The starting design is a nanobody that sits against its target, a bacterial DUF4143 domain-containing protein, mainly through CDR2 and CDR3. Every structure and outcome here is a computer prediction, untested in the laboratory.

Target: MAGPLFESLVTLTVRVAAQVHRARIGHLRTSRGDREIDLVVEGLDGQVVAIEVKLSATVGDADVRHLLWLRDQMPDDVADLVVVTTGKYAYRRPDGVAVIPLGLLGA

Starting design: QLQLVESGGGLVQAGGSMRLSCAASRNIGDLPVGWHRQAPGKQRELVAKIARLSTYYADSVKGRFTISRDNTKNTVYLQMNSLKVEDTAVYYCAARDVFELQFYWGQGTQVTVSS

Backbone model:
Amino acid sequence: MAGPLFESLVTLTVRVAAQVHRARIGHLRTSRGDREIDLVVEGLDGQVVAIEVKLSATVGDADVRHLLWLRDQMPDDVADLVVVTTGKYAYRRPDGVAVIPLGLLGA
Amino acid sequence: QLQLVESGGGLVQAGGSMRLSCAASRNIGDLPVGWHRQAPGKQRELVAKIARLSTYYADSVKGRFTISRDNTKNTVYLQMNSLKVEDTAVYYCAARDVFELQFYWGQGTQVTVSS
């Protein structure tokens, strides 16, 4: 199960949920390419969930840095920051980022 | 590149009305745009936001302020009615394009409500 297949499964899952809720979904990068976020979902109210996808069970500070940067840029518009993993357990990091195994996404 | 320019601020008596304008340098379509304010000694706060199909108002301004958009003029307005001294602040507009990770702020316009 290669990393691209995992990312494709996560993207499909998020895309289906976005369609049901009439939300917009995209891969995000700045015009200079110095910031990237794997997936962003924007609801009709302009609230955003930003999602990083990691092929691992563990999440370190480097995995969340662009998510935290996004929250700092628009603190009134971010509903949640999420890292999707191959791990077993959902939890919240001290910085507020949710860690959600793919198996629990959408269930 | 997007520039935002606020205008319409000034001095007004309590109970009065004022309309702020946020002019964008290009078509911003349905991008979310918010009006924020910062009173002396306080943190900046969001007071109103217009998004694709919804608006938001802070409790302190609900029923008195109305945000609207005129895309033919690339302009977002904040109509402020029944103004109170507590509404005195620098008002900033902000727009963002989350899919390009771009965030834009104007330089602000002063609103002063005298009793």

Numbering runs sequentially along each chain rather than by an antibody scheme. The binder's CDR2 meets target residues R22, R24, L44 and D45. In CDR3, R96 pairs with the target's E42 and D77, while V98, F99, L101 and F103 cover a largely nonpolar surface of strands, loops and helix. Framework residue L46 rests against target D76. Each variant is built from and compared with the baseline, the best design so far.

What happens with A51S+F103E? The binder's A51 touches target D45, and its F103 lies against target L70, Q73 and M74. The variant ranks far worse. It cannot be placed reliably on the target, so contacts offer no explanation, and either swap could be responsible.

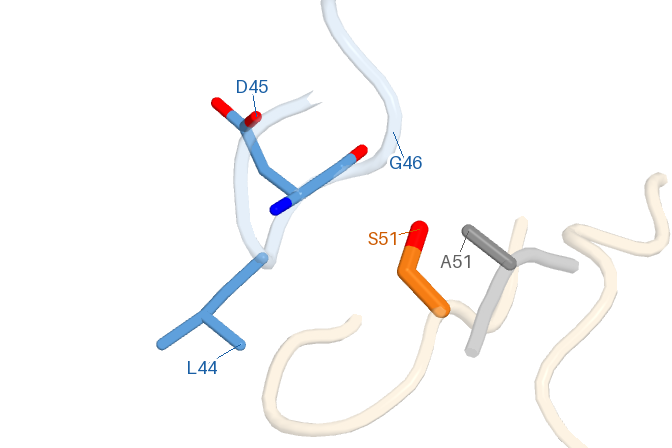
A51S beside target L44, D45 and G46, with the old side chain gray, the new one orange and target residues blue. Each close-up shows one of several predicted models, with close polar atoms joined by dashes; the discussion ignores those that don't recur across predictions.

How does R96K+L101D fare? R96 forms salt bridges with target E42 and D77 and bonds to the G46 backbone, while L101 touches target L28, R29, T30 and W69. Predicted binding is about the same, so the baseline stays. K96 holds only target M74 and D77, and D101 only T30. New contacts from binder P32 and K49 to target G46 may offset the losses.

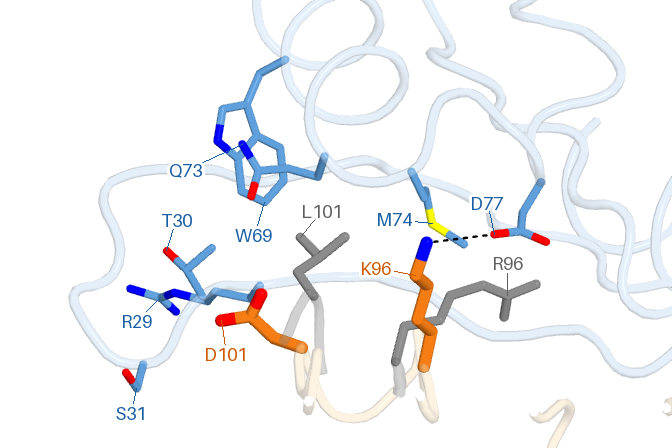
R96K+L101D near target T30, W69, M74 and D77.

What does L101G+F103H do? Both old side chains reach the target's helix, L101 at W69 and F103 at L70 and Q73. The variant scores above the baseline and replaces it. G101 and H103 only graze the target, but binder V98 now reaches target L70, and binder F99 gains a backbone hydrogen bond with target R29. Less bulk may let CDR3 settle closer, though neither swap can be credited alone.

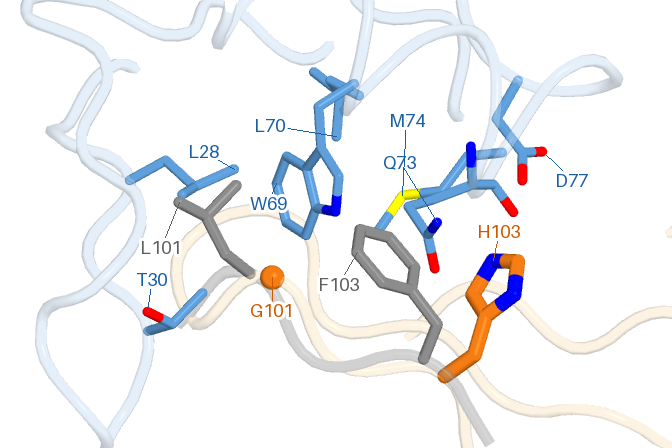
L101G+F103H near target L28, W69, L70, Q73 and M74.

Does L53P+E100R change anything? L53 touches target L44 and shares a backbone hydrogen bond with it, while E100 merely brushes target R29, T30 and S31. The variant ranks about level and is set aside. R100 remains peripheral, and P53 still touches L44 but loses the bond, as expected of a residue with no backbone NH. The contacts do not explain why this costs so little.

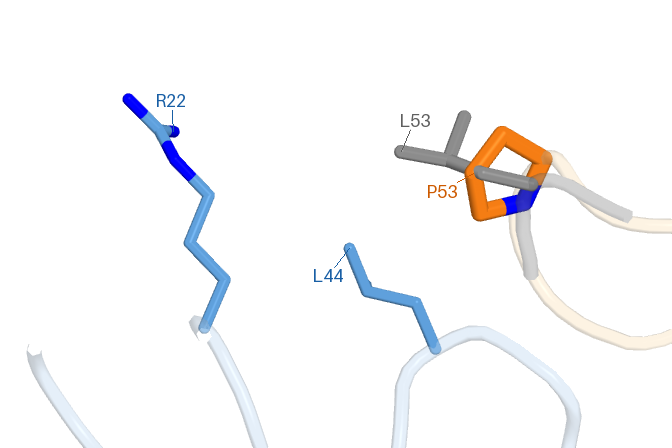
L53P beside target R22 and L44.

What about L53E, which replaces the same CDR2 leucine lying against target L44? Predicted affinity rises, and the swap joins the baseline. E53 keeps the L44 contact and backbone bond and adds a salt bridge to target R22, while binder K49 regains a bond to the backbone of target D45. Glutamate probably suits a spot beside arginine better than leucine does, though the bridge itself need not be the cause.

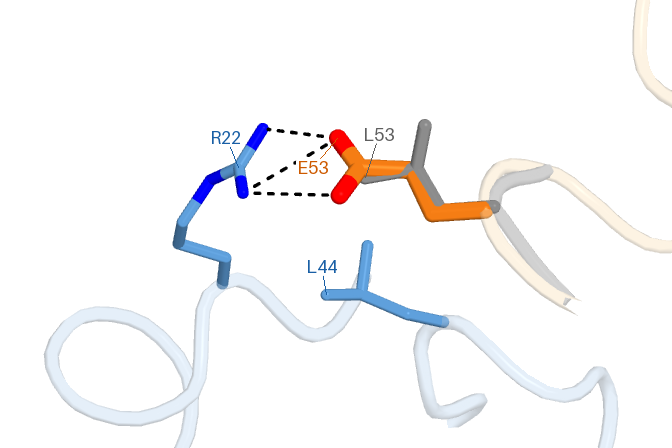
L53E beside target R22 and L44.

How does F99L compare? In CDR3, F99 lies across target strand residues R24, I25, G26, V40 and E42, with its backbone bonded to R29. Predicted binding is far weaker. L99 touches only G26 and V40 and loses the bond. Leucine is also hydrophobic, so the ring's broad, flat shape probably matters over the open surface that a glycine leaves.

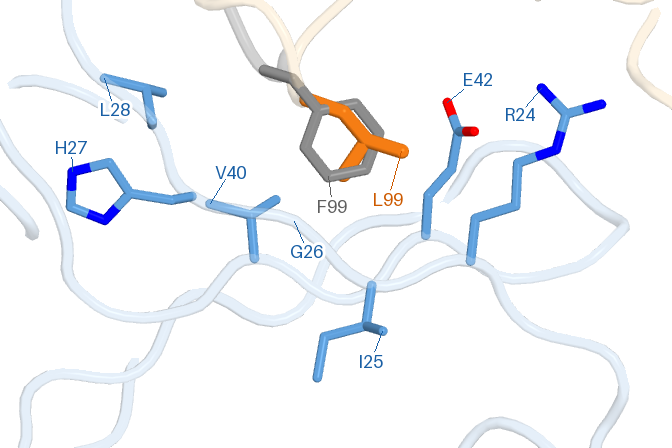
F99L among target R24, I25, G26, V40 and E42.

Where does D30Y+G101I land? D30, in CDR1, forms a salt bridge with target R24, and G101 skims target L28, T30, W69 and M74. The variant scores far below the baseline. Y30 finds no lasting partner, and although I101 meets target L28 and W69, binder L46 loses target D76 and binder K49 loses its bond to target D45. Added bulk at either position may shift the binder.

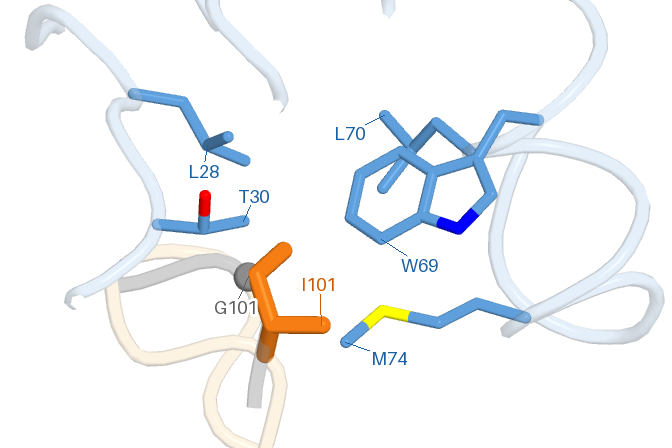
G101I near target L28, T30, W69 and M74.

What follows from S54I+G101L? S54, in CDR2, touches target D45, while G101 makes only glancing contact. The pair is predicted to diminish binding sharply. I54 contacts target L44 and D45, and L101 contacts target L28, W69 and M74, yet binder D30 and L46 lose their partners. Again, larger side chains may gain local contact at the expense of overall fit.

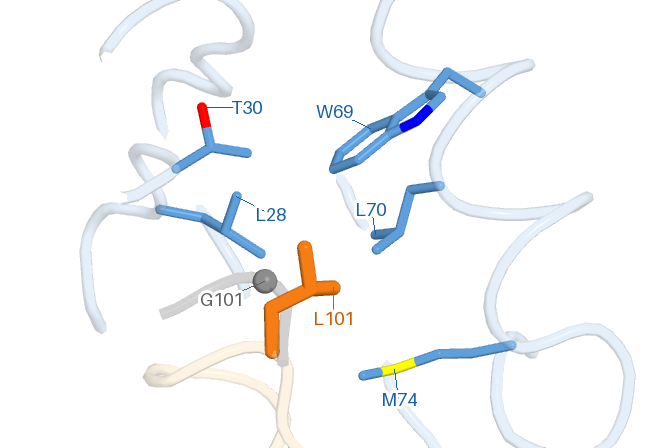
G101L near target L28, T30, W69 and M74.

What is the effect of K49L+R52Q in CDR2? K49 hydrogen-bonds to target D45 and Q47 and pairs with D77. R52 lies against target R24 and L44 and bonds to the backbones of R22 and L44. The variant ranks far worse, and no dependable binding arrangement emerges. Losing this polar network is a plausible cause, but the swaps cannot be separated.

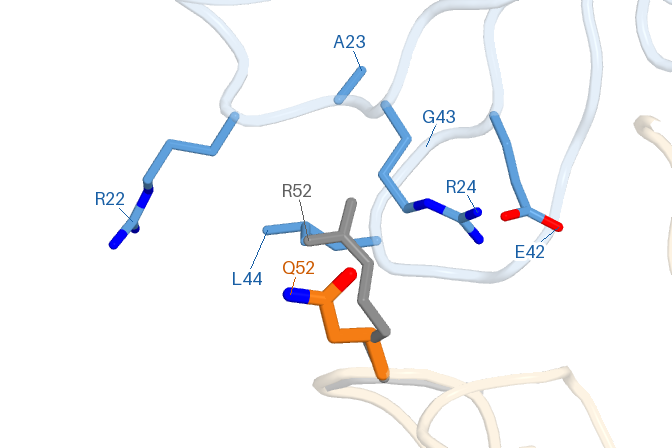
R52Q near target R22, R24, E42 and L44.

How does E53G+H103E turn out? E53 engages target R22 and L44, while H103 now touches target M74 and bonds to the Q73 backbone. Predicted affinity is essentially unchanged, and the baseline stays. G53 keeps only the backbone bond with L44, and E103 sits near the similarly charged target D77. The salt bridge to R22 and the histidine's contacts therefore seem dispensable, at least in this combination.

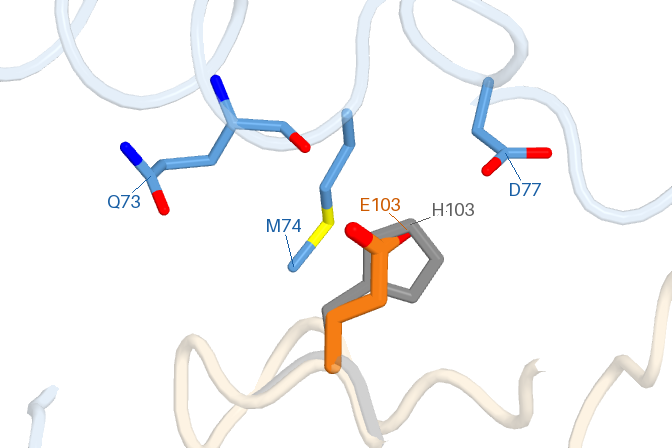
H103E beside target Q73, M74 and D77.

What comes of P32E, at a CDR1 proline that lightly brushes target E42 and G46? Predicted affinity falls. E32 lies close to target D77, and contacts rearrange, with binder L46 leaving target D76 and binder K49 losing its bond to target D45. Repulsion from this acidic patch is the likely reason.

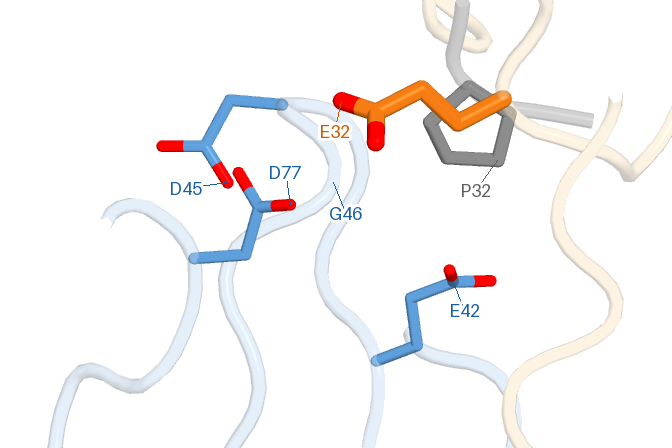
P32E near target E42, D45, G46 and D77.

How does R52D+E53W perform? Both old residues engage target R22 and share backbone bonds with target L44. Predicted binding is much weaker. D52 scarcely reaches L44, W53 simply rests on it, and both backbone bonds vanish, as does binder K49's bond to target D45. The charge reversal, the bulky ring or both probably pull CDR2 out of alignment.

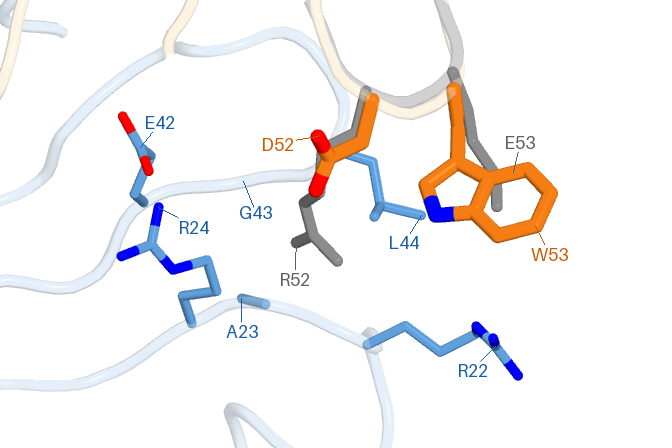
R52D+E53W near target R22, R24, E42 and L44.

And R52H+G101N? R52 spans target R22, R24 and L44, while G101 hardly meets the target. This variant scores below the baseline. H52 keeps L44 and bonds to target E42 but gives up R22 and R24. N101 touches target L28 and W69, while binder V98 loses target L70 and binder F99 loses its bond with target R29. Those contacts arrived with L101G+F103H, hinting that a side chain at 101 displaces CDR3, though H52 may share the blame.

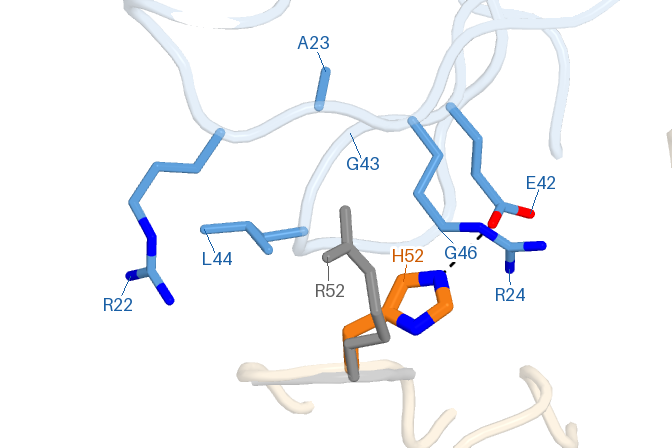
R52H near target R22, R24, E42 and L44.

Where does E53D+F99H rank? E53 holds target R22 and L44, and F99 covers the target strands around G26 and V40. It ranks far worse than the baseline. D53 touches L44 without the salt bridge or backbone bond. H99 keeps target G26, V40 and R29 and bonds to the H27 backbone, but loses R24, I25 and E42. A smaller, polar ring probably covers this surface poorly, although D53 may also contribute.

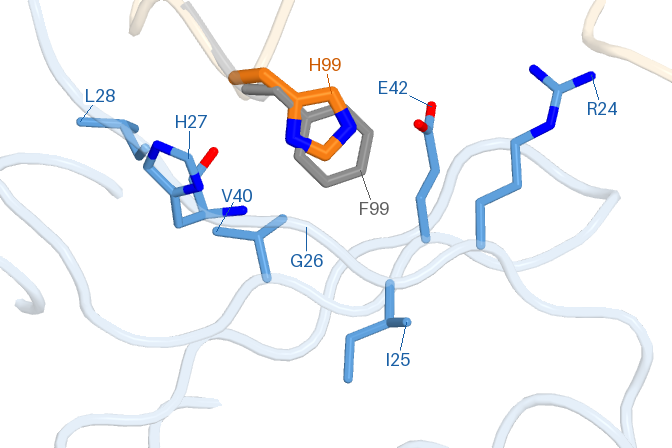
F99H among target R24, G26, H27, V40 and E42.

What does F99Q do on its own, replacing that ring over the target's strands? Predicted affinity falls steeply. Q99 only skims target R24, I25 and G26, binder V98 loses target V48 and L70, and binder H103 loses its bond to target Q73. The phenylalanine appears to position its CDR3 neighbours as well as making contacts of its own.

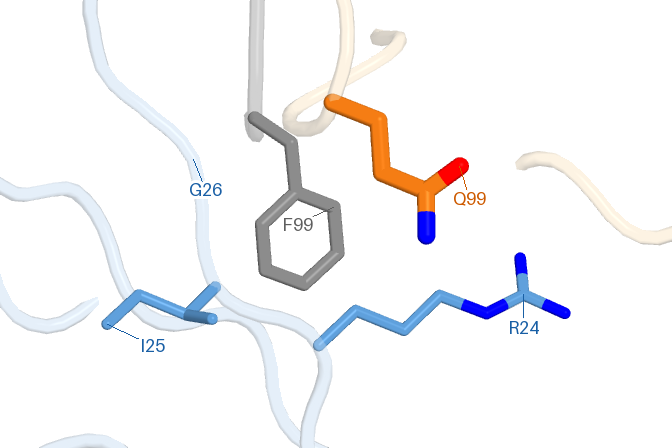
F99Q near target R24, I25 and G26, with the old binder overlaid on the new pose.

What results from D30Q+H103M? D30 pairs with target R24, and H103 touches target M74 and bonds to the Q73 backbone. The pair is predicted to boost binding and joins the baseline. Q30 has no stable contact, M103 lies against M74, and binder R52's charge no longer sits close to that of target R24. Reduced repulsion or a nonpolar fit between the methionines may outweigh the lost bonds, but neither swap is tested alone.

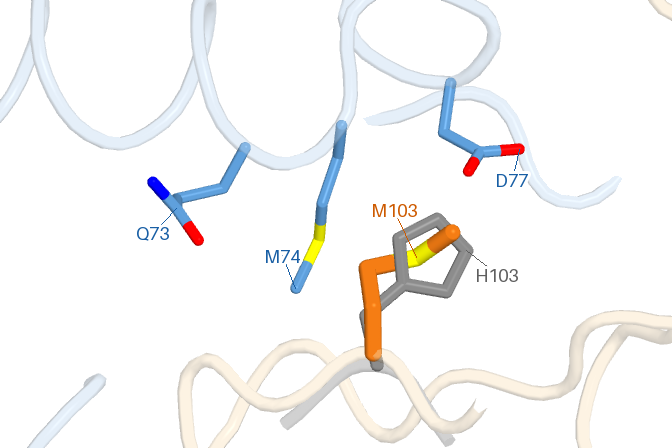
H103M beside target Q73, M74 and D77.

That variant is the best overall. It differs from the starting design by D30Q+L53E+L101G+F103M, ranks far better than it, and has a confidently predicted interface.

Final design: QLQLVESGGGLVQAGGSMRLSCAASRNIGQLPVGWHRQAPGKQRELVAKIARESTYYADSVKGRFTISRDNTKNTVYLQMNSLKVEDTAVYYCAARDVFEGQMYWGQGTQVTVSS

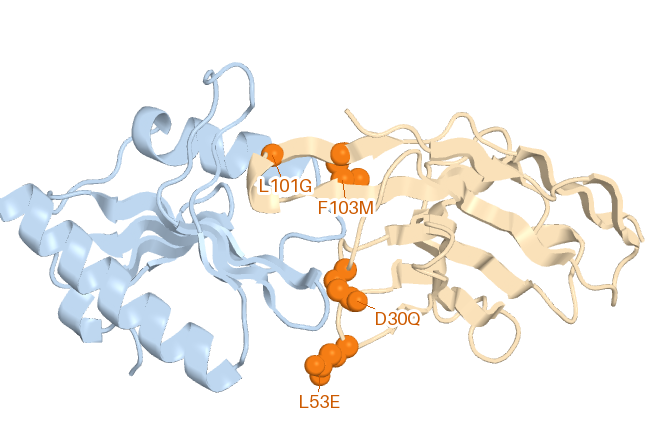
The final complex, with the target pale blue, the binder pale orange and side chains that differ from the start as orange spheres.

The predictions favor a binder that grips this target in two places. In CDR3, they favor phenylalanine at 99 over the target's G26 and V40, since every replacement tried ranks far worse. Beside it, the small, nonpolar V98 meets target V40, V48, L70 and M74, though it is never varied. A positive side chain at 96 faces the target's acidic residues, with lysine tolerated in one paired variant. Glycine at 101 and methionine at 103 are favored too, although all evidence for them comes from paired swaps.

In CDR2, the predictions favor keeping K49 by target D45, Q47 and D77, and R52 by target R22, along with the backbone bonds from binder positions 52 and 53 to target L44. Glutamate at 53 ranks better than leucine, though its salt bridge seems optional. They disfavor an acid at binder position 32 and variants that add bulk back at 101, where extra local contact comes with losses elsewhere in the interface.